# Side-chain substitutions in a minibinder for HdeA

The target is the acid stress chaperone HdeA from Mycobacteriaceae, and the sequence used here may represent only one domain of the protein. The site under study combines helical surface with neighbouring loops and is rich in polar and charged residues. The binder is a helical miniprotein of 90 residues. All structures and outcomes described here are computed, and none comes from a laboratory measurement.

Target sequence: MKRLAVAVAASTMVLISGCSGASNDGGDTTCKDFLAMRVNDKDAAVAKMLKRREARNASTGDVDDKRTLLIGLCQPDDKQGTKISDLA

Starting binder sequence: AIAEVLRAREALLAAHPSEELEFHFNVIENDIENFVRDAPNPKLKGEAVRKFLYAIRKFLNFLRDFGISPETIEEFKRLLLQIIEEYAGN

This is the structural model for those sequences.
Amino acid sequence: MKRLAVAVAASTMVLISGCSGASNDGGDTTCKDFLAMRVNDKDAAVAKMLKRREARNASTGDVDDKRTLLIGLCQPDDKQGTKISDLA
Amino acid sequence: AIAEVLRAREALLAAHPSEELEFHFNVIENDIENFVRDAPNPKLKGEAVRKFLYAIRKFLNFLRDFGISPETIEEFKRLLLQIIEEYAGN
């Protein structure tokens, strides 16, 4: 009847202002920005790109594999302005 | 337990509007779908459990990094592990 544990958690000390975070550009993210992201942000960008491309949610394995591939593909200096969706 | 995860997703996103949170939920939800599909098949069950446990660990670590309270994270852990029992416990 009264399992509001998840709702109670909404009142916890979450100091991160989720509404003010950087927007997720997905596949439009440049290599420069992608390489500078924290892993969780990289994964969110990859997930958004894959969902738009495939019209369905990606799995954890799909996201891990693509992130690893993109980190490698984004290394060259001449790729820093390239969108990740154009590389993989 | 799946319905409970989906209700908890709605509550958490209402409290913390974030594309980062939304896409991490989208990913674990696909892992749930894959697990429910594969776990009843004895040939696939072991790998399905291994993959889903990995996905659960990454998702719970993400929730911690995102700043979700330990109490809420434990509830998600309980629900996600309950899915394993429901679909792979036979």

The binder meets the site mainly through helices 2 and 3. These face a helical stretch of the target from Asn40 to Lys51, a loop from Asn57 to Ser59, the helix that follows from Thr60, and a loop around Asn24. Each design is made from the working design, the best found up to that point, and is compared with it. Substitutions always refer to binder positions.

## Helix 2 and the target's lysines

The first design carries N26D. Binder Asn26 rests against target Asn57 and hydrogen bonds to it through the backbone. Predicted affinity is essentially unchanged, and the starting sequence remains the working design. The aspartate keeps these contacts and adds a salt bridge to target Lys51, which may gain little because both charges are already well solvated by water.

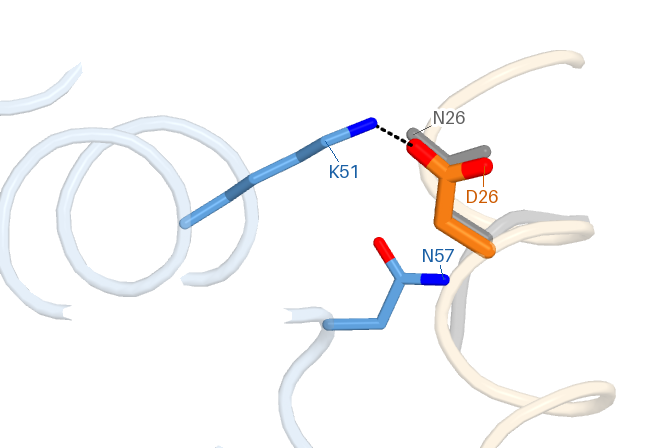
N26D beside target Lys51 and Asn57, with the old side chain in gray, the new one in orange and target residues in blue. Only one of the repeated predictions is pictured each time, with dashes for its possible hydrogen bonds; the discussion ignores those that don't recur across predictions.

E19L replaces a glutamate that forms a salt bridge with target Lys48, lies against target Asn24 and hydrogen bonds to its backbone. This design is expected to be a much weaker binder and is set aside. No reliable binding pose emerges, so the leucine's contacts cannot be described. Leucine can make neither polar interaction, which suggests that the glutamate helps to anchor this end of helix 2.

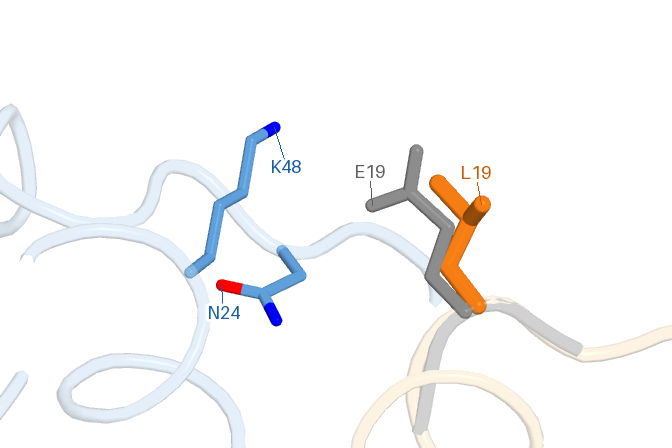
E19L with target Asn24 and Lys48.

Binder Phe23 lies across target Ala44, Ala47, Lys48 and Lys51, and F23A removes its ring. The substitution is expected to enhance affinity and enters the working design. Of the former partners, alanine touches only Ala44. The ring may have crowded the two helices despite its broad contact, whereas alanine allows a close approach and also favors helical structure.

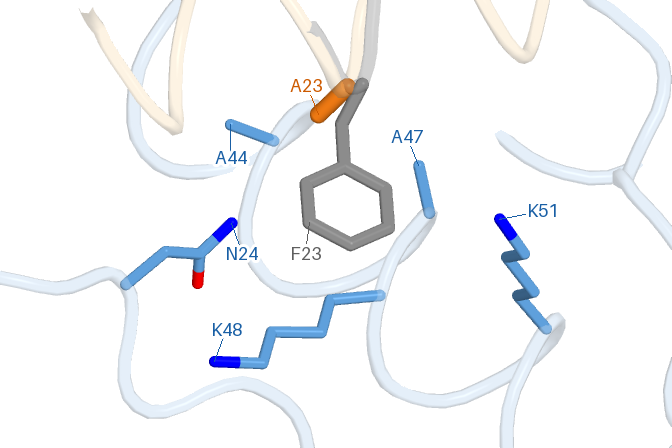
F23A with target Asn24, Ala44, Ala47, Lys48 and Lys51.

## Around target Asn40, Thr60 and Asp64

On helix 3, Y54F removes the hydroxyl from a tyrosine that leans on target Thr60 and hydrogen bonds to target Asp64. The design comes out behind in the prediction, so tyrosine stays. Phenylalanine still meets Thr60, but the hydrogen bond is gone, as is the salt bridge between binder Lys58 and target Asp43. The hydroxyl probably helps to position helix 3 against these acidic residues.

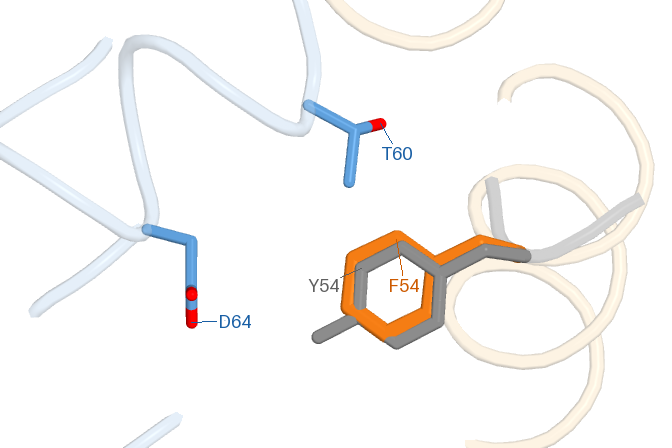
Y54F with target Thr60 and Asp64.

Binder His24 sits against target Asn40 and hydrogen bonds to its backbone. Replacing it, in H24F, is expected to reduce affinity, and the substitution is not kept. Phenylalanine contacts target Asn40, Asp43 and Ala44 but cannot make the hydrogen bond, and binder Val27 loses a contact it had acquired with target Val63. Wider nonpolar contact seems a poor exchange for the histidine's polar bond.

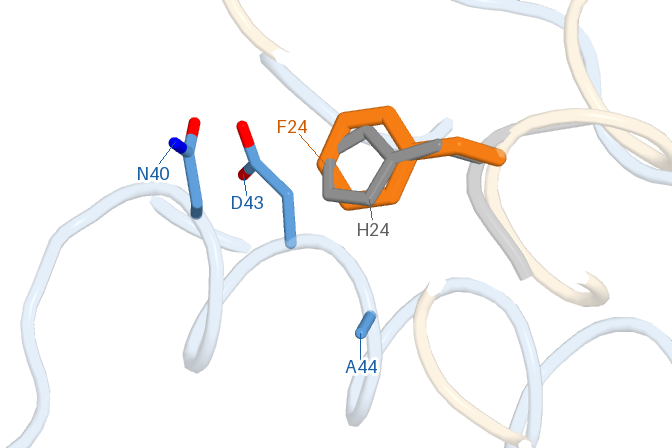
H24F with target Asn40, Asp43 and Ala44.

N26D/D31E alters both the asparagine beside target Asn57 and an aspartate that contacts target Ser59 and Thr60, hydrogen bonding to the threonine's side chain and backbone. The pair falls far behind in the prediction and is discarded. Asp26 again pairs with target Lys51, and Glu31 reproduces the aspartate's contacts. However, binder Val27 parts from target Ser59 and Val63, and binder Asn30 no longer rests on Ser59. The longer glutamate may push the helix away from the loop, although it is not tested alone.

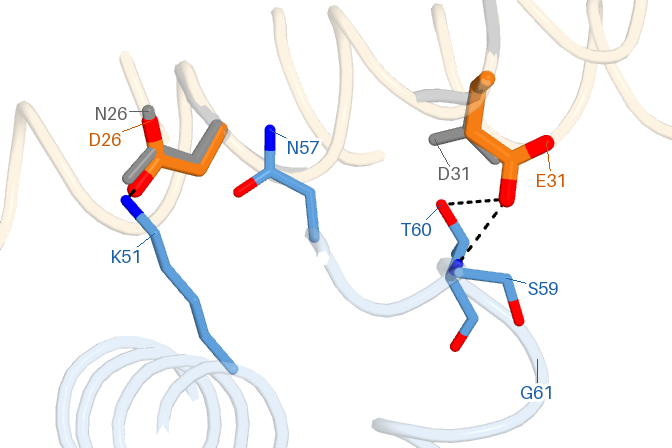
N26D/D31E with target Lys51, Asn57, Ser59 and Thr60, the old binder being superimposed on the new pose.

## Along the target's Asn40 helix

E20K reverses the charge of a glutamate that touches target Ala44 and lies near the like-charged target Asp41. The result is expected to be a stronger binder and becomes the working design. Lysine forms a salt bridge with Asp41, contacts target Ala22 and Ala44, and hydrogen bonds to the backbone of target Gly21. Turning repulsion into attraction is the likely benefit, and it apparently outweighs the loss of contact between binder Val27 and target Val63.

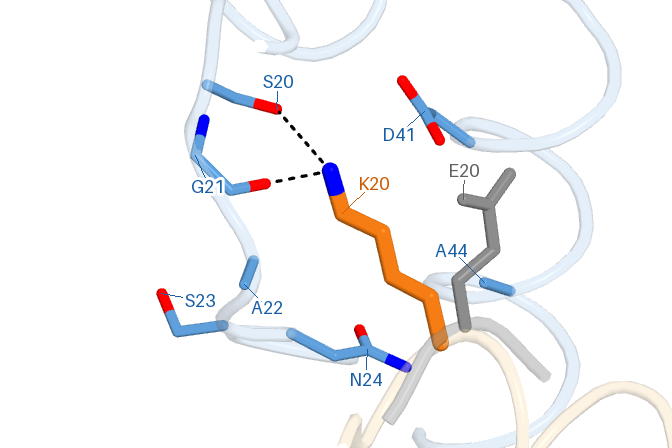
E20K with target Gly21, Ala22, Asp41 and Ala44.

The next design, V27S/D65N, changes a valine that rests on target Ser59 and Thr60 and an aspartate that hydrogen bonds to target Asn40. It is expected to reduce affinity sharply, and neither substitution is retained. Ser27 hydrogen bonds to the backbone of target Ala58, and binder Asn30 gains a bond to that of Ser59, while Asn65 only grazes Asn40. The loss could reflect the missing valine packing, the missing bond to Asn40, or both.

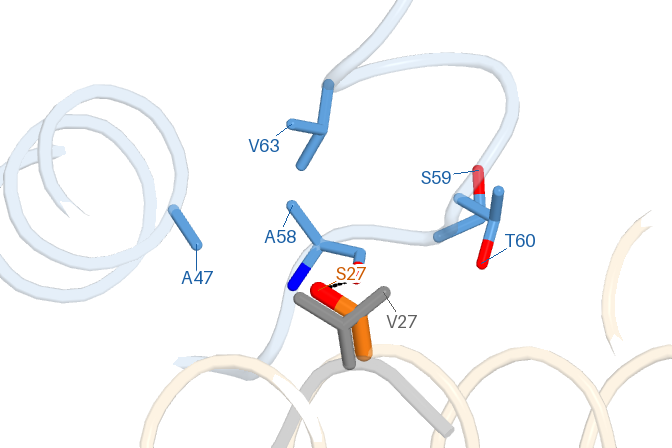
V27S, from the V27S/D65N design, with target Ala58, Ser59, Thr60 and Val63.

H24K returns to the histidine that bonds to the backbone of target Asn40. This design is expected to be a far weaker binder, and histidine remains. The lysine merely brushes target Asp43 and Ala44, forming no salt bridge, while binder Lys20 picks up a contact with target Ser23. As with phenylalanine, the bond to Asn40 disappears, and a flexible chain probably also fills the space less well than a ring.

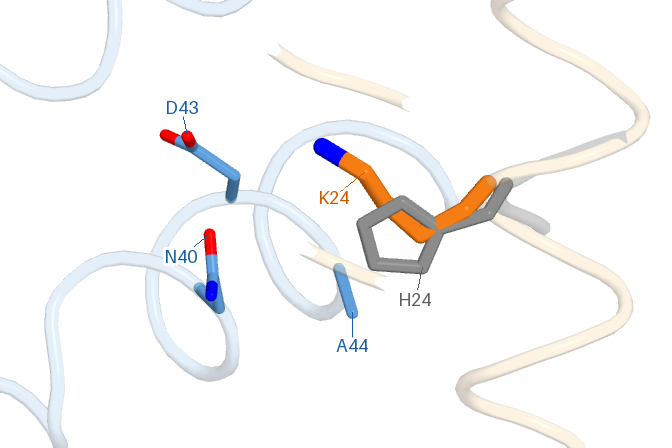
H24K with target Asn40, Asp43 and Ala44.

N61A shortens a helix 3 asparagine that has only a glancing contact with target Asn40. Predicted affinity stays about level, and the working design is unchanged. Alanine makes no persistent contact with the target, consistent with a position that contributes little.

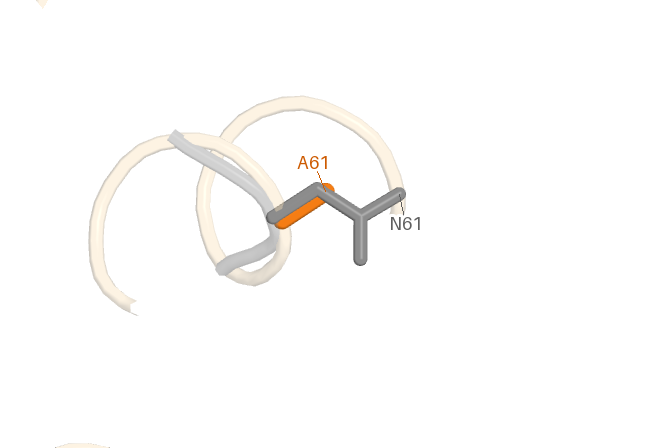
N61A, with no target residue near enough to be drawn.

## The target's Asn57 loop and its surroundings

In N26D/N30G, both substitutions replace asparagines that face the loop. Binder Asn26 contacts target Asn57, while binder Asn30 hydrogen bonds to the backbone of that residue and lies along Asn57, Ala58 and Ser59. The design comes out ahead in the prediction, and both substitutions are carried forward. Asp26 contacts target Asn57 and forms a salt bridge with Lys51, Gly30 scarcely meets the loop, and binder Val27 regains target Val63.

Removing the side chain at position 30 may let helix 2 settle closer. N26D alone made little difference, but that was in the starting sequence, and N30G is never tested alone, so the gain belongs to the pair.

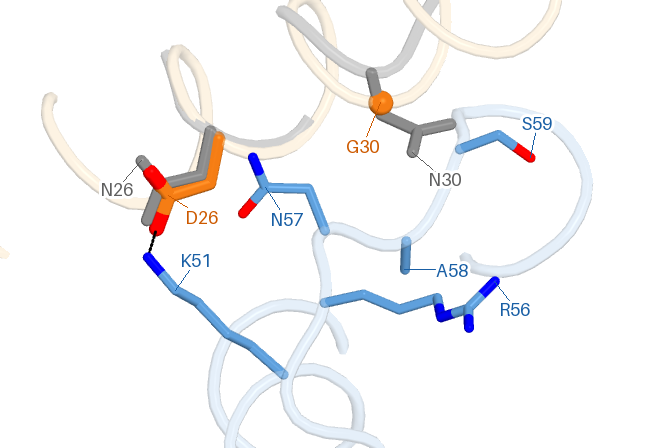
N26D/N30G with target Lys51, Asn57, Ala58 and Ser59.

H24R/Y54R places arginines where histidine bonds to target Asn40 and where tyrosine contacts target Thr60 and bonds to Asp64. The combination is expected to reduce affinity and is not adopted. Arg24 forms a salt bridge with target Asp43 and a hydrogen bond with Thr60, and Arg54 pairs with Asp64. These charge pairs apparently fail to make up for the lost ring contacts and the bond to Asn40, though the share of each substitution is unknown.

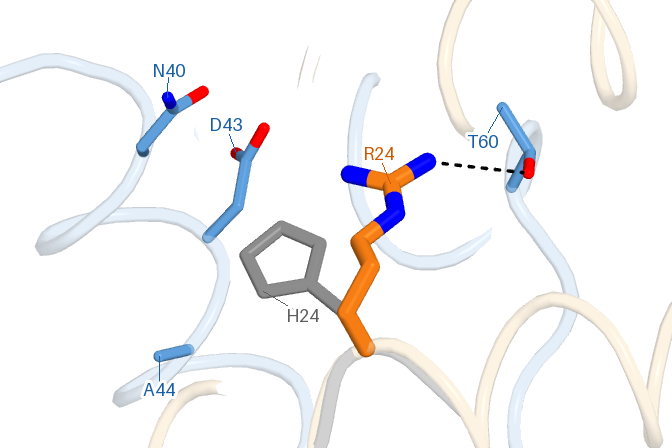
H24R, from the H24R/Y54R design, with target Asn40, Asp43, Ala44 and Thr60.

Binder Val27 now nestles against target Ser59, Thr60 and Val63, and V27F enlarges it. The design is expected to be a much weaker binder, so valine is kept. Phenylalanine retains Thr60 and Val63, leaves Ser59 and reaches target Asp43 and Ala47, while binder Glu19 gains packing against target Asn24. The ring is probably too large for this space and brings a nonpolar surface up against a carboxylate.

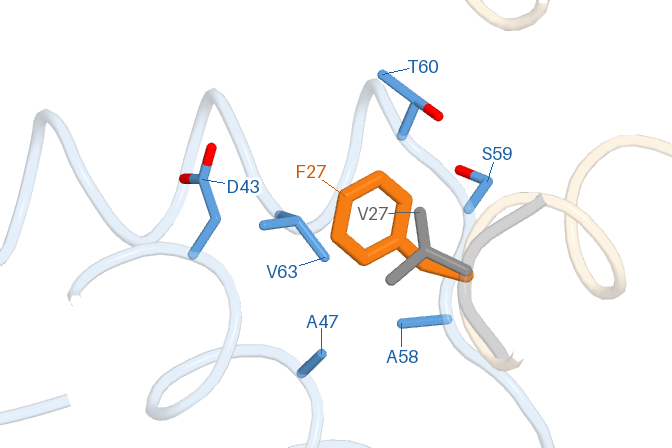
V27F with target Asp43, Ala47, Ser59, Thr60 and Val63.

## Helix 3 and the adjoining contacts

V27S/K58D replaces the same valine together with a lysine that forms salt bridges with target Asp43 and Asp64, near the like-charged Arg67. The design comes out far behind in the prediction and is dropped. It yields no dependable pose from which to read contacts. An aspartate at position 58 would probably be repelled by the two acidic residues, and serine offers less packing than valine, but the effects cannot be separated.

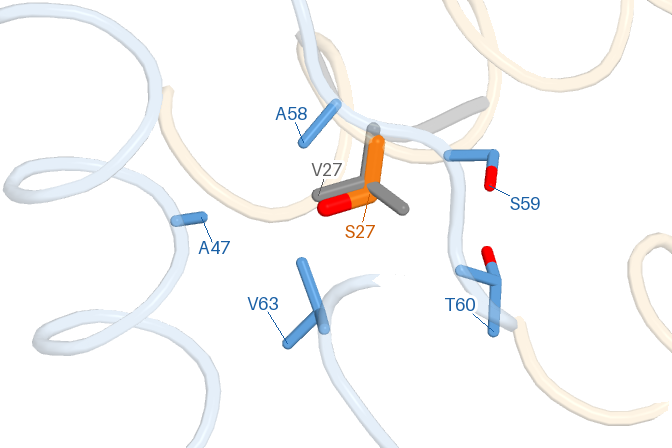
V27S, from the V27S/K58D design, with target Ser59, Thr60 and Val63.

A55Q lengthens an alanine that only just reaches target Thr60. It is expected to reduce affinity, and alanine remains in place. Glutamine packs against Thr60, but binder Tyr54 loses both that residue and its hydrogen bond to target Asp64, and binder Val27 loses target Val63. The larger side chain seems to gain its contact by displacing more useful ones.

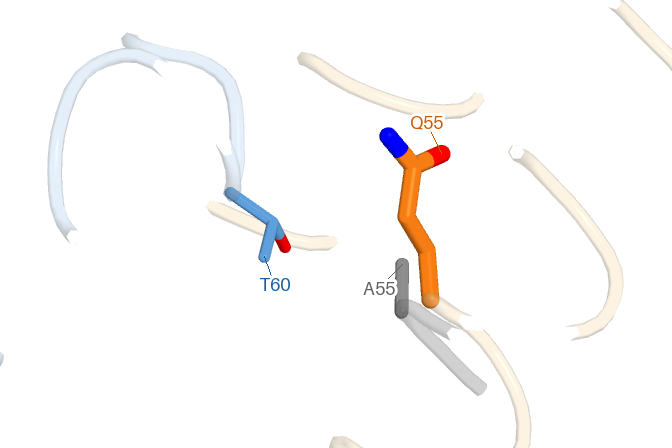
A55Q with target Thr60.

F62S removes an aromatic ring that lies against target Asn40. Predicted affinity is about the same, and the working design keeps phenylalanine. Serine hardly reaches Asn40, while binder Asp65 gains a salt bridge with target Arg38 and binder Lys20 touches target Ser23. Either the ring contributes little or these new contacts compensate for it.

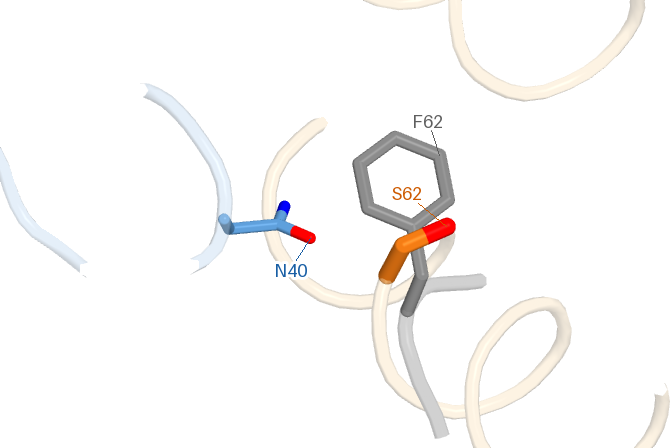
F62S with target Asn40.

## The interface as a whole

The best design overall carries E20K/F23A/N26D/N30G. It is expected to be a much stronger binder than the starting sequence, and its interface is modelled with confidence.

Final binder sequence: AIAEVLRAREALLAAHPSEKLEAHFDVIEGDIENFVRDAPNPKLKGEAVRKFLYAIRKFLNFLRDFGISPETIEEFKRLLLQIIEEYAGN

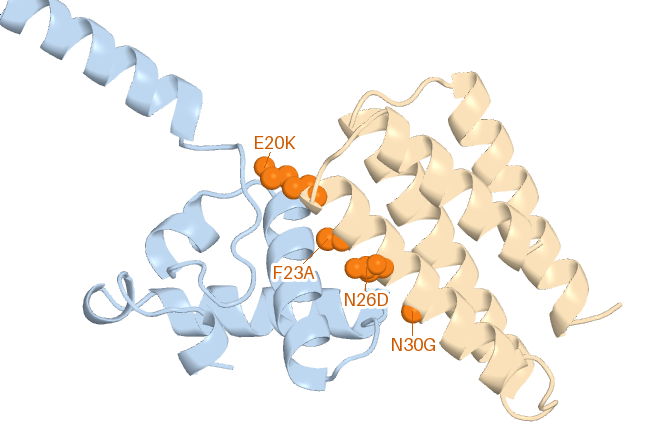
The final complex, with the target in pale blue, the binder in pale orange and the side chains that differ from the start as orange spheres.

On helix 2, the predictions favor charges that complement the target: Glu19 opposite target Lys48 and Lys20 opposite target Asp41. They favor a small side chain at position 23 and, as a pair, Asp26 near target Lys51 with glycine at position 30. His24, bonded to the backbone of target Asn40, outperforms each replacement tried, and Val27 appears well sized for the space beside target Ser59, Thr60 and Val63.

On helix 3, the predictions favor Tyr54, whose hydroxyl reaches target Asp64, and a small residue at position 55. Binder Asp31 on target Thr60, Lys58 between target Asp43 and Asp64, and Asp65 on target Asn40 also seem worth keeping, although each is altered only alongside another substitution. Positions 61 and 62 tolerate the smaller residues tried.

The changes to avoid, according to these predictions, are added bulk at positions 23, 27 and 55, an acid facing target Asp41, and loss of the polar contacts made by binder Glu19, His24 and Tyr54. Throughout, close fit and well-placed polar groups appear to matter more than the extent of contact.